The surface of Ycf54 that this binder covers is mixed in character. Helical segments supply leucines and a valine set among acidic and basic side chains, a neighboring strand offers aromatic residues and exposed backbone, and a loop near the C-terminus adds one more greasy contact. Ycf54, here from brown algae (Phaeophyceae), is known for its part in chlorophyll biosynthesis, and the chain used may be only one domain of it. The binder is a nanobody, numbered sequentially along its chain. No measured binding data enter this account: the structures and the outcomes alike were computed.

Target, Ycf54: MKIKKSVTTTYYFILASDKFLLKDEPLEEVLRERVQHYQRVEKSIDFWLVQSPQFYTSDEFSYLRINLPNISECTAIISTEKSFITWLKLRFNNVAVGHFLAPTNEIPNPLGSY
Starting nanobody: DVQLVESGGGLVQPGGSLRLSCAASESIFRLGAMAWYRQGPGEQRELVAVIWSKLETNYADSVKGRFTISRDNAKNMVYLLMSNLRPEDTAVYYCNRLGSIPWGQGTQVTVSS

In silico complex, binder last:
């Protein structure tokens, strides 16, 4: 059946350059471990990999853009589960971490990509 | 734009086989792991199989030994070969890059006598 109209939700993220996250780090190995865990406990996957994330252009994240100014070279992993993002931060130590509310006027599409 | 087209579903008897296909845009396909999900009536979408960029695979316990995921990187295609189908495999099947949205329309698989 149709779900009710969406409500504003908190999204948590890690963010890093494409080079760091997709090429230099063993991202697939980390995600594979998590996928195996979710399958063992029959939990639904609740994360998204978003290249060039639209949320990153929000004024709220201007401080992050000092070190990563080129949005077209950035990737985020986004989830509504804070604990998953916390776990990722521990595994990838050198990524930006944050959260945002969406949908809002400034971030109308939480999972949008350029 | 990212585009995904699933096909190959249909009505099949228990014990039968089907091969699902997924055509993905070049950009989505080149960026990593591809996956098949399914959603049965009144159920949450569940991960069925993953094929990683180095061709390693993961399967849900319910389909191990019966389903095989594969990919053809030259054609940007992902496949799911389903064997020994059971009524509980009835679902709409979706492919996508692992962790990505939006979803395609999916392809219906119905296992019934």
């Amino acid at each position: 059946m149709k779900i009710k109209k969406s409500v504003t939700t908190t999204y948590y993220f890690i963010l890093a350059s494409d080079k760091f996250l997709l090429k230099d780090e063993p991202l697939e190995e980390v995600l594979r471990e998590r996928v195996q865990h979710y399958q063992r406990v029959e939990k639904s996957i609740d994360f998204w990999l978003v290249q060039s994330p639209q949320f990153y252009t929000s004024d709220e994240f201007s401080y992050l853009r000092i070190n990563l100014p080129n949005i077209s070279e950035c990737t985020a992993i986004i989830s509504t589960e804070k604990s998953f993002i916390t776990w990722l931060k521990l595994r990838f130590n050198n990524v930006a971490v944050g959260h945002f509310l969406a949908p809002t006027n400034e971030i109308p599409n939480p999972l949008g990509s350029y | 734009d990212v585009q995904l087209v699933e096909s190959g579903g249909g009505l099949v008897q228990p014990g039968g086989s089907l091969r699902l296909s997924c055509a993905a845009s070049e950009s989505i396909f080149r960026l990593g792991a591809m996956a098949w999900y399914r959603q049965g009536p009144g159920e949450q979408r569940e991960l069925v199989a993953v094929i990683w960029s180095k061709l390693e695979t993961n399967y849900a316990d319910s389909v191990k030994g019966r389903f095989t995921i594969s990919r053809d990187n030259a054609k940007n295609m992902v496949y799911l070969l389903m064997s020994n189908l059971r009524p509980e495999d009835t679902a709409v099947y979706y492919c996508n890059r692992l962790g990505s949205i939006p979803w395609g329309q999916g392809t219906q698989v119905t296992v019934s006598s």

In the starting model, the binder's Trp52, in CDR2, lay across Glu28, Leu31, Arg32 and Val35 of the target's helices. Nearby, Ser53 hydrogen-bonded to target Glu28 through both backbone and side chain, and Glu56 formed a salt bridge with target Arg32. From CDR3, Leu98 packed against target Val35, Gly99 paired backbone to backbone with target Leu49, and Ile101 rested on target Leu111. Framework Leu47 touched target Ile45. This design was the first current lead.

The first step evaluated Leu31 to Gly, in CDR1, and the resulting binder was predicted to be about as tight a binder of the target as the current lead, which was kept. Leu31 had only grazed target Gln51, and Gly31 made an equally faint contact with target Glu28. Little was there to lose, which probably explains the small effect.

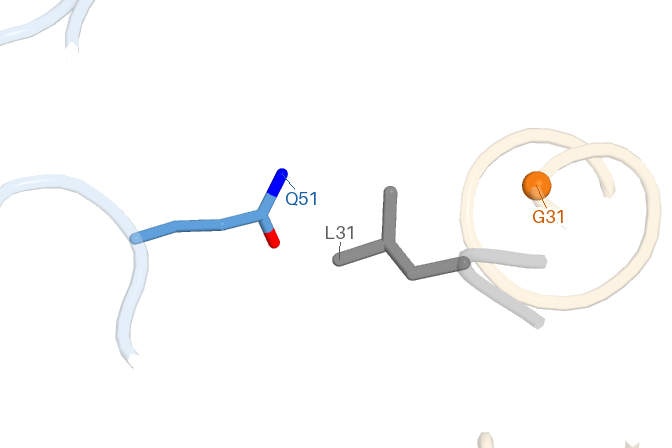
Leu31 to Gly, with the old side chain in gray, the new residue in orange and target Gln51 in blue. These views use one predicted model apiece and draw its polar contacts as dashes; some don't hold up in repeat predictions, and the text doesn't count them.

The next step paired Ser53 to Thr with Gly99 to Asp. The modeled complex suggested that the two mutations together loosened binding to the target, so the lead stood. Ser53 had held target Glu28 and Gly99 the backbone of target Leu49, but the double mutant gave no reliable model from which to read new contacts. An acidic side chain beside the strand's hydrophobic residues may have been unwelcome, though the pair cannot be separated.

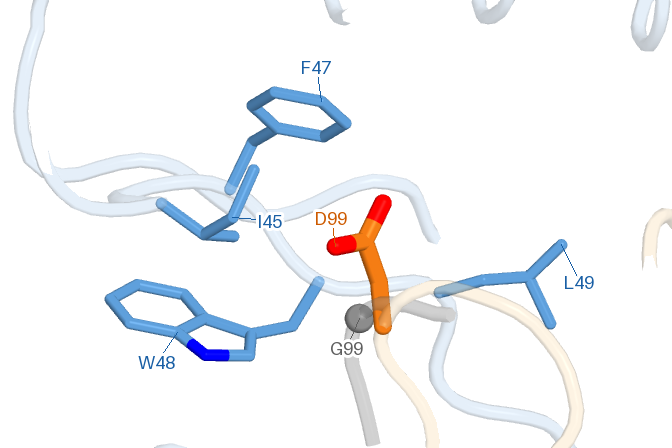
Gly99 to Asp, near target Ile45, Phe47, Trp48 and Leu49.

Position 31 was revisited with Leu31 to His. It seemed, by prediction, that this mutation was inconsequential for binding when placed in the current lead, which remained unchanged. Leu31's slight contact with target Gln51 gave way to light touches on target Leu22, Lys23 and Glu28. The imidazole reached new neighbors without settling firmly on any, consistent with a neutral result.

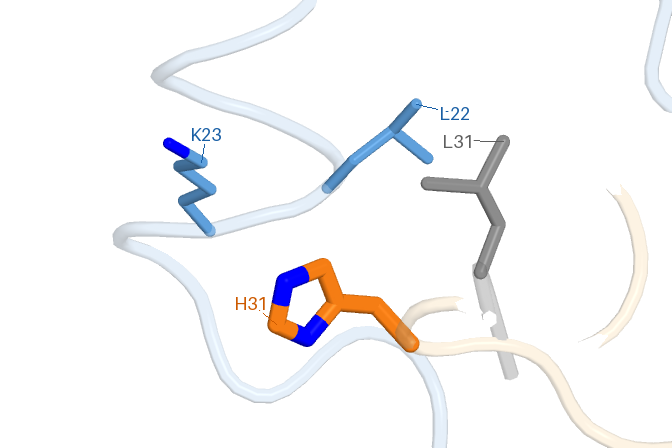
Leu31 to His, with the old binder laid onto the new pose, beside target Leu22 and Lys23.

Carrying Leu98 to Pro, in CDR3, the binder was predicted to bind worse than the current lead, and the mutation was dropped. Leu98 had packed on target Val35; the proline variant could not be placed with confidence. Proline restricts the backbone and has a smaller side chain than leucine, either of which may have disturbed this hydrophobic contact.

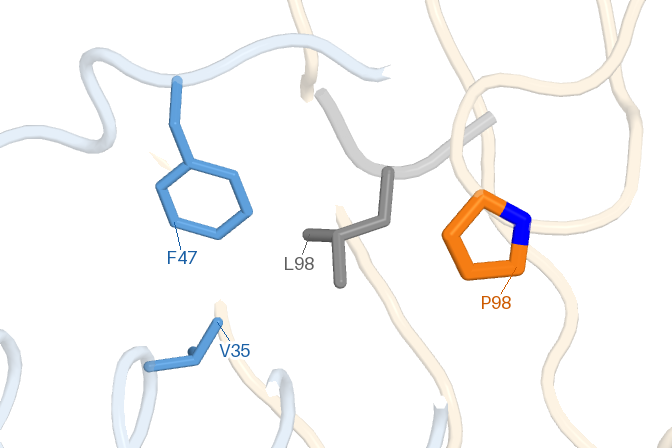
Leu98 to Pro, facing target Val35 and Phe47.

Ser53 to Ile and Asn58 to Arg, both in CDR2, were evaluated together, and the resulting binder was predicted to be looser than the current lead, which was retained. Ser53 had been hydrogen-bonded to target Glu28, while Asn58 lightly touched target Arg32, Gln36 and Gln39. The variant's pose was uncertain. Isoleucine's side chain cannot hydrogen-bond, and Arg58 would have brought positive charge toward Arg32; which mattered more is unknown.

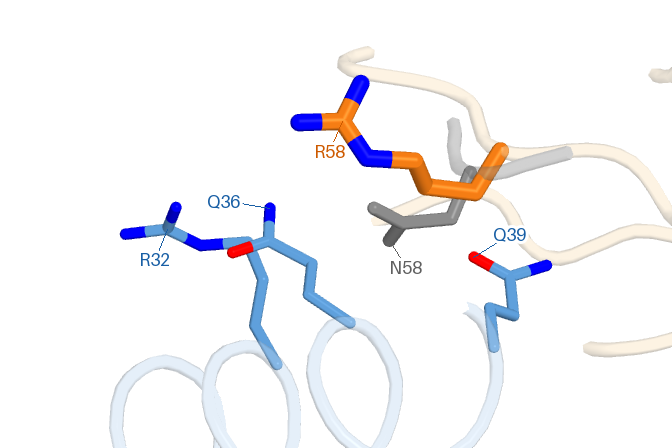
Asn58 to Arg, near target Arg32, Gln36 and Gln39.

The modeled complex suggested that Gly99 to Tyr, versus the current lead, did not appreciably change binding to the target, and the lead was left as it was. Gly99's backbone hydrogen bond with target Leu49 disappeared, as did Leu47's packing on target Ile45. In exchange, Tyr99 packed on target Val35, Ile45 and Phe47. The new aromatic contacts probably offset what was lost.

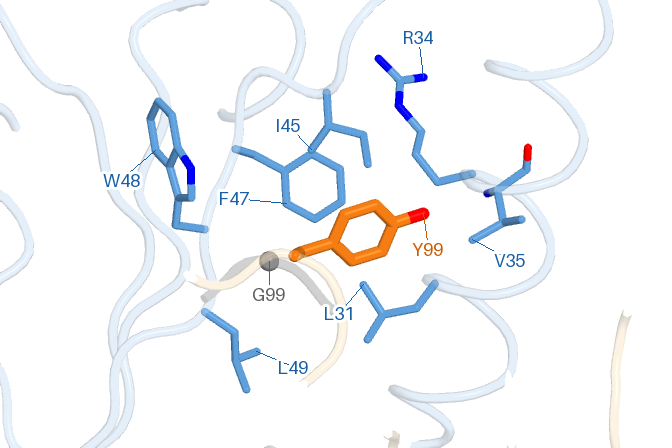
Gly99 to Tyr, among target Leu31, Arg34, Val35, Ile45, Phe47, Trp48 and Leu49.

Trp52 to Asp came next, and it seemed unfavorable to binding, again by prediction, when placed in the current lead; it was not kept. Trp52 had covered target Glu28, Leu31, Arg32 and Val35, whereas the aspartate variant yielded no dependable pose. The likely cost was a broad aromatic surface exchanged for a small negative charge facing leucine, valine and Glu28.

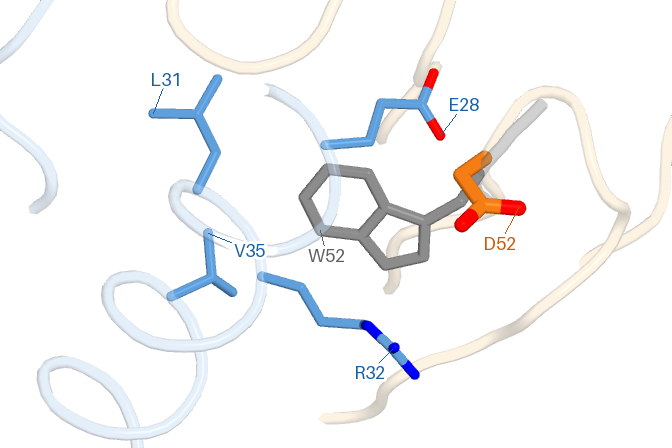
Trp52 to Asp, with the variant laid onto the earlier design's pose, near target Glu28, Leu31, Arg32 and Val35.

Carrying Gly99 to Ala, the binder was predicted to bind better than the current lead, and it became the new lead. The backbone pairing with target Leu49 survived, and Ala99 now also packed on target Phe47 and Trp48. Elsewhere, the backbone of Ala33 gained a hydrogen bond to target Glu28. A single methyl group probably added hydrophobic contact at little cost in space.

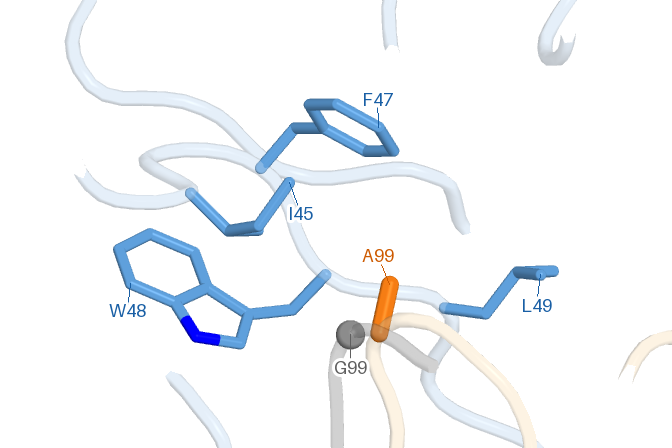
Gly99 to Ala, beside target Ile45, Phe47, Trp48 and Leu49.

With Ala99 in place, Ile101 to Thr was evaluated, and the resulting binder was predicted to be looser than the current lead, which stayed. Ile101 had packed on target Leu111; Thr101's side chain instead hydrogen-bonded to that residue's backbone. Asn58 also gained packing on target Val35. The polar contact apparently did not repay the loss of greasy surface against leucine.

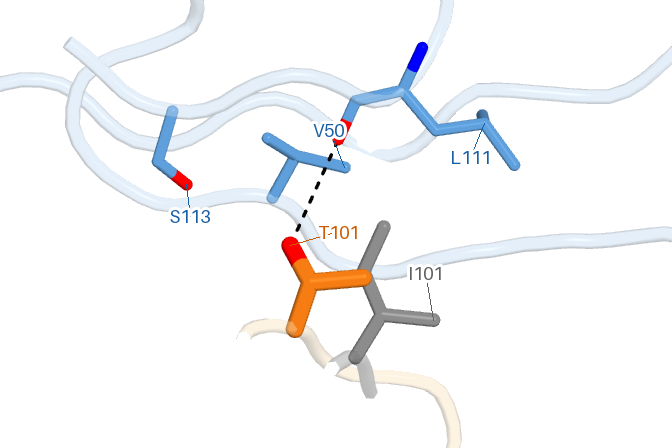
Ile101 to Thr, near target Val50, Leu111 and Ser113.

Ser53 to Asn and Ile101 to Glu were then combined. The modeled complex suggested that the pair loosened binding to the target by a wide margin, and neither was kept. The lead's Ser53 bonds to target Glu28 and Ile101 packing on target Leu111 had no trustworthy counterparts in the variant. A charged glutamate is a poor substitute for isoleucine against leucine, but Asn53 may have contributed too.

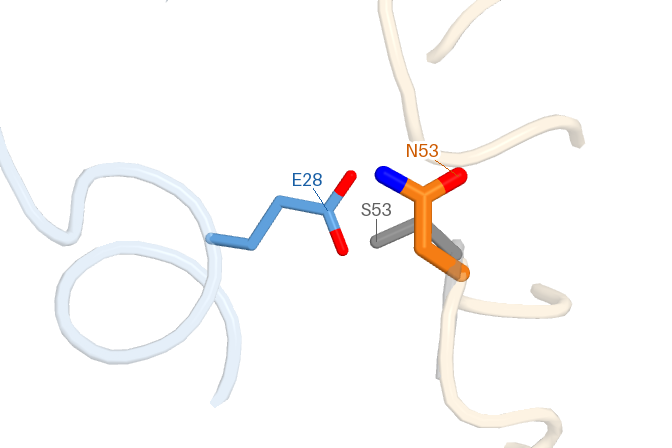
Ser53 to Asn, with the variant laid onto the earlier design's pose, beside target Glu28.

The following step joined Leu31 to Trp with Trp52 to Asn. It seemed that the pair, when placed in the current lead, was favorable to binding by prediction, and both mutations were carried forward. The binder shifted on the target. Trp31 packed on target Leu22 and Lys23, where Leu31 had only brushed Lys23, while Asn52 kept just a faint contact with target Glu28 in place of Trp52's broad packing. Ala33 now packed on target Glu28, and Leu47 on target Val35 and Gln36; Ser53's backbone bond to Glu28 and Glu56's packing on target Arg32 were lost. The large aromatic contact had in effect moved from CDR2 to CDR1, though the separate contributions remain unknown.

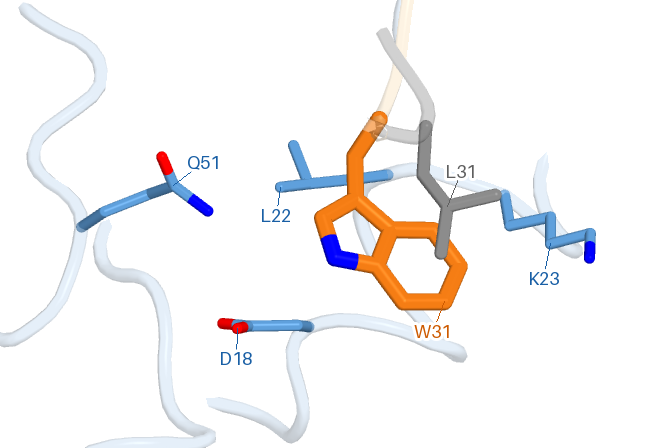
Leu31 to Trp, with the old binder laid onto the new pose, near target Asp18, Leu22, Lys23 and Gln51.

Carrying Leu98 to Glu, the binder was predicted to bind far worse than the current lead, which was kept. In the shifted pose Leu98 packed on target Glu28, Leu31 and Arg32, but the glutamate variant had no clear placement. Negative charge next to Leu31 and Glu28 was probably costly, even with Arg32 close by.

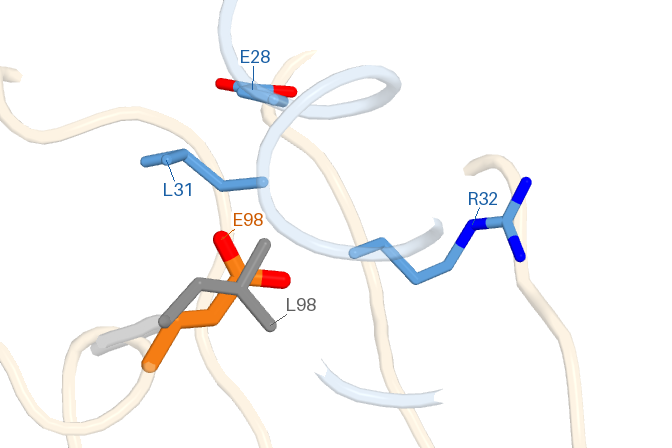
Leu98 to Glu, with the variant laid onto the earlier design's pose, near target Glu28, Leu31 and Arg32.

Asn58 to Leu was evaluated next, and the resulting binder was predicted to be a far looser binder of the target than the current lead, so Asn58 remained. Leu58 still packed on target Arg32 but lost Asn58's hydrogen bond to target Gln36. That loss is the only visible change, and it seems too small to account for so large an effect.

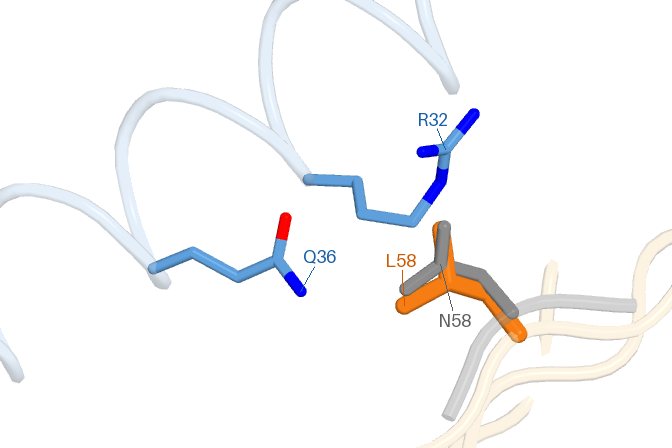
Asn58 to Leu, beside target Arg32 and Gln36.

The modeled complex suggested that Ser53 to His, versus the current lead, tightened binding to the target, and the mutation was carried forward. Ser53 had only skimmed target Glu28 since the shift; His53 packed on target Lys23. Around it, Trp31 gained packing on target Lys19, Val50 on target Glu28 and Ala99 on target Leu31, while Asn58 lost its bond to target Gln36. The larger aromatic ring probably filled space that serine had left open.

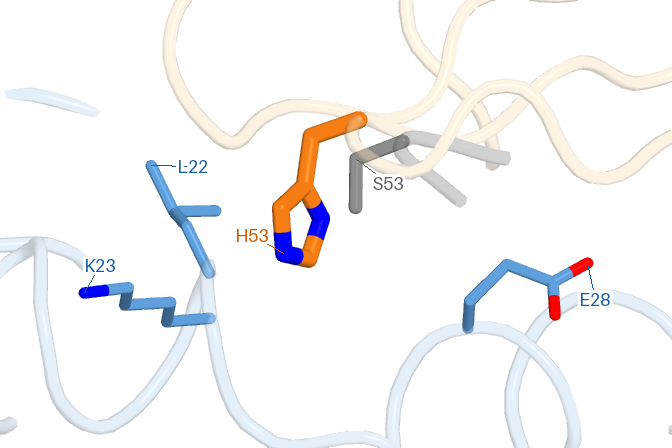
Ser53 to His, near target Leu22, Lys23 and Glu28.

Leu98 to Ile and Ser100 to Thr were tried together, and it seemed, by prediction, that the pair was unfavorable to binding when placed in the current lead; it was set aside. Ile98 kept target Leu31 but lost Glu28 and Arg32. Thr100 preserved the side-chain hydrogen bond to the backbone of target Leu49 and added packing there, while Ile101 lost target Trp48. Isoleucine's different shape may have fitted less well, though the pair hides each share.

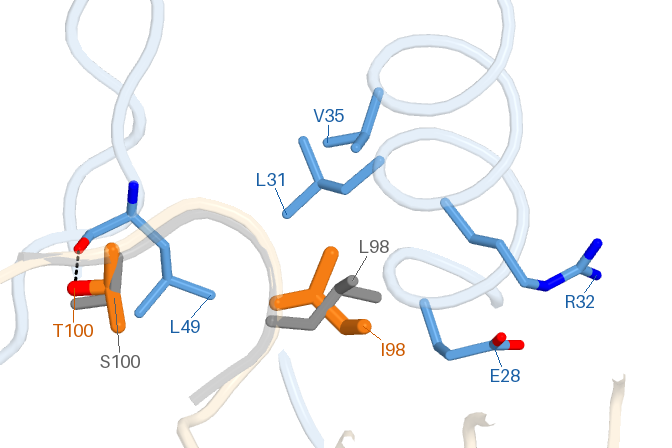
Leu98 to Ile and Ser100 to Thr, near target Glu28, Leu31, Arg32, Val35 and Leu49.

Carrying Val50 to Thr, the binder was predicted to bind much like the current lead, which was retained. Val50 had packed on target Glu28 and Arg32; Thr50 kept only Arg32. Asn52 gained packing on Glu28, and Asn58 regained its hydrogen bond to target Gln36. Valine and threonine are similar in size, and these small exchanges probably balanced.

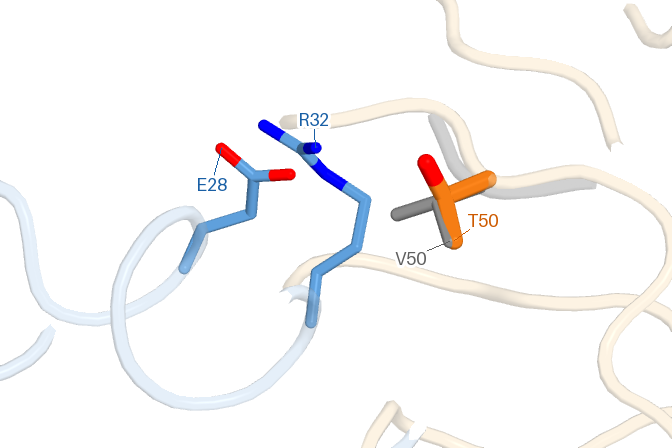
Val50 to Thr, beside target Glu28 and Arg32.

Ala99 to Trp was evaluated, and the resulting binder was predicted to be far looser than the current lead, so Ala99 stayed. Trp99 kept the backbone pairing with target Leu49 and packed on target Leu31, Arg32, Val35 and Phe47, more than Ala99 had reached. Yet Leu47 lost its packing on Val35 and its backbone bond to target Gln39, and Val50 lost Arg32. The bulky side chain probably displaced its neighbors.

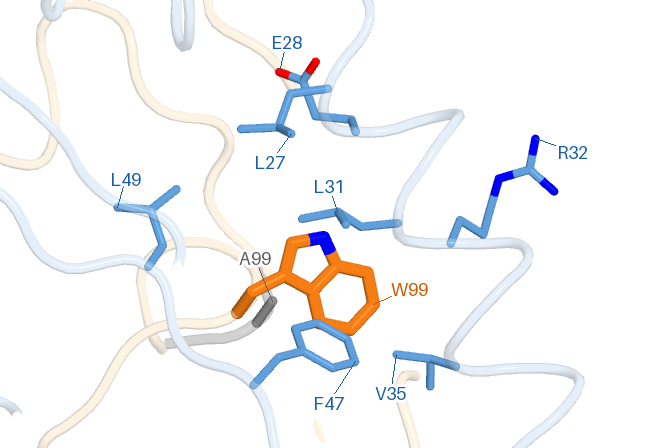
Ala99 to Trp, among target Leu27, Glu28, Leu31, Arg32, Val35, Phe47 and Leu49.

For Asn58 to Asp with Leu98 to Thr, the modeled complex suggested that binding to the target was greatly loosened, and the lead was unchanged. Asn58's packing on target Arg32 and Leu98's on target Glu28, Leu31 and Arg32 could not be traced in the variant, whose pose was unclear. Threonine offers less hydrophobic surface than leucine, a plausible part of the loss, but the two mutations were not separated.

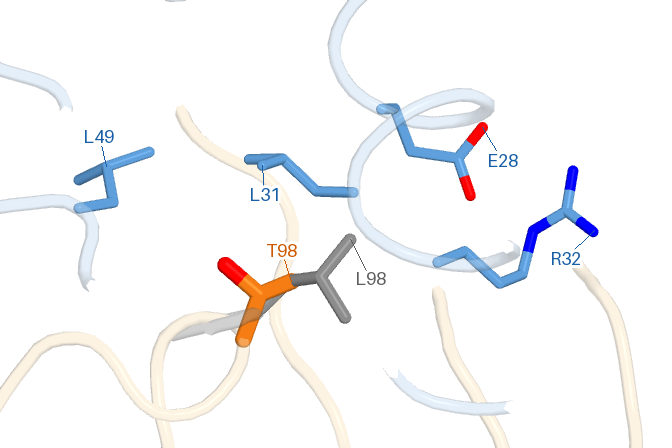
Leu98 to Thr, with the variant laid onto the earlier design's pose, near target Glu28, Leu31, Arg32 and Leu49.

Finally, Trp31 to Phe was joined with Asn58 to Thr, and it seemed, by prediction, that the pair was unfavorable to binding when placed in the current lead. Phe31 kept target Leu22 and Lys23 but lost Asp18 and Lys19, while Thr58 still packed on target Arg32. The backbone of Ser27 gained a hydrogen bond to target Gln51. Phenylalanine's smaller ring system probably covered less of the helix, though Thr58 may also have mattered.

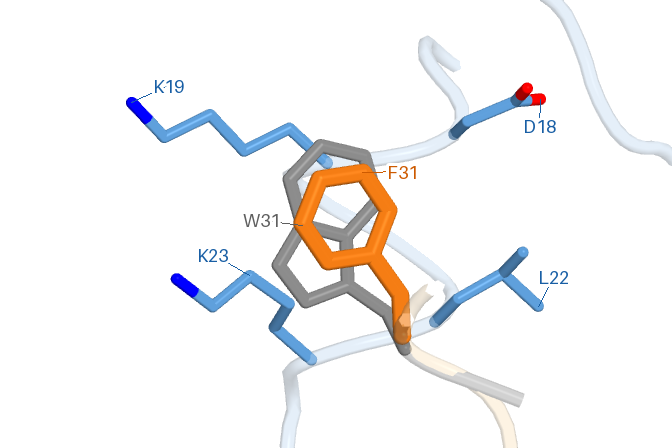
Trp31 to Phe, near target Asp18, Lys19, Leu22 and Lys23.

The overall best was therefore the lead established by Ser53 to His, which also carried Leu31 to Trp, Trp52 to Asn and Gly99 to Ala. It was predicted to bind far better than the starting nanobody, with a confidently modeled interface.

Final nanobody: DVQLVESGGGLVQPGGSLRLSCAASESIFRWGAMAWYRQGPGEQRELVAVINHKLETNYADSVKGRFTISRDNAKNMVYLLMSNLRPEDTAVYYCNRLASIPWGQGTQVTVSS

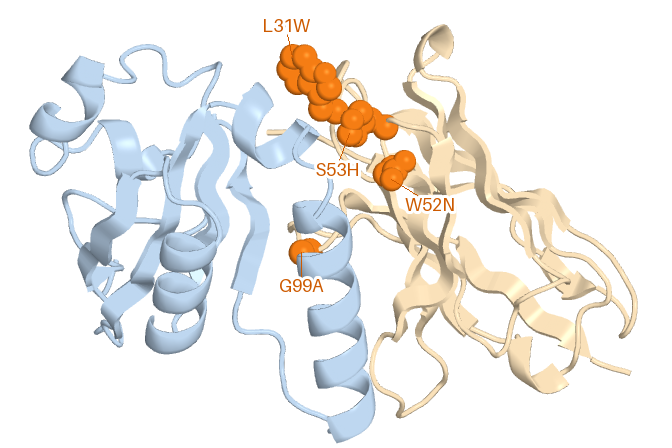
The whole final complex, with the target in pale blue, the binder in pale orange and the side chains that differ from the start as orange spheres.

Taken together, the predictions favor a binder that lays aromatic side chains along the target's helix and keeps a compact, hydrophobic CDR3 against its helix and strand. At position 31, tryptophan is favored over target Asp18, Lys19, Leu22 and Lys23; glycine and histidine brought no gain in the original pose, and phenylalanine did worse in a pair. With Trp31 present, Asn52 was acceptable, although Trp52 to Asp was unfavorable in the earlier pose. Histidine suited position 53 in the shifted pose, near target Lys23.

In CDR3, the predictions favor leucine at 98, against target Glu28, Leu31 and Arg32. Proline and glutamate were each unfavorable there, and isoleucine and threonine fared poorly in pairs. Position 99 favors alanine, small enough to keep the backbone pairing with target Leu49 and leave its neighbors in place; tyrosine was neutral in the original pose, and tryptophan was strongly unfavorable later. Isoleucine at 101 suits target Leu111 and Trp48 better than threonine, and glutamate there was part of a strongly unfavorable pair. Ser100 offers a useful side-chain hydrogen bond to the backbone of Leu49.

Asn58 is best left alone: leucine was strongly unfavorable, and arginine, aspartate and threonine all appeared in losing pairs, for reasons the contacts do not fully show. Position 50 is more forgiving, accepting valine or threonine. Above all, the predictions advise against putting acidic groups where the binder meets the target's leucines, and against adding bulk at 99 merely to gain contacts, since neighboring ones may be lost in return.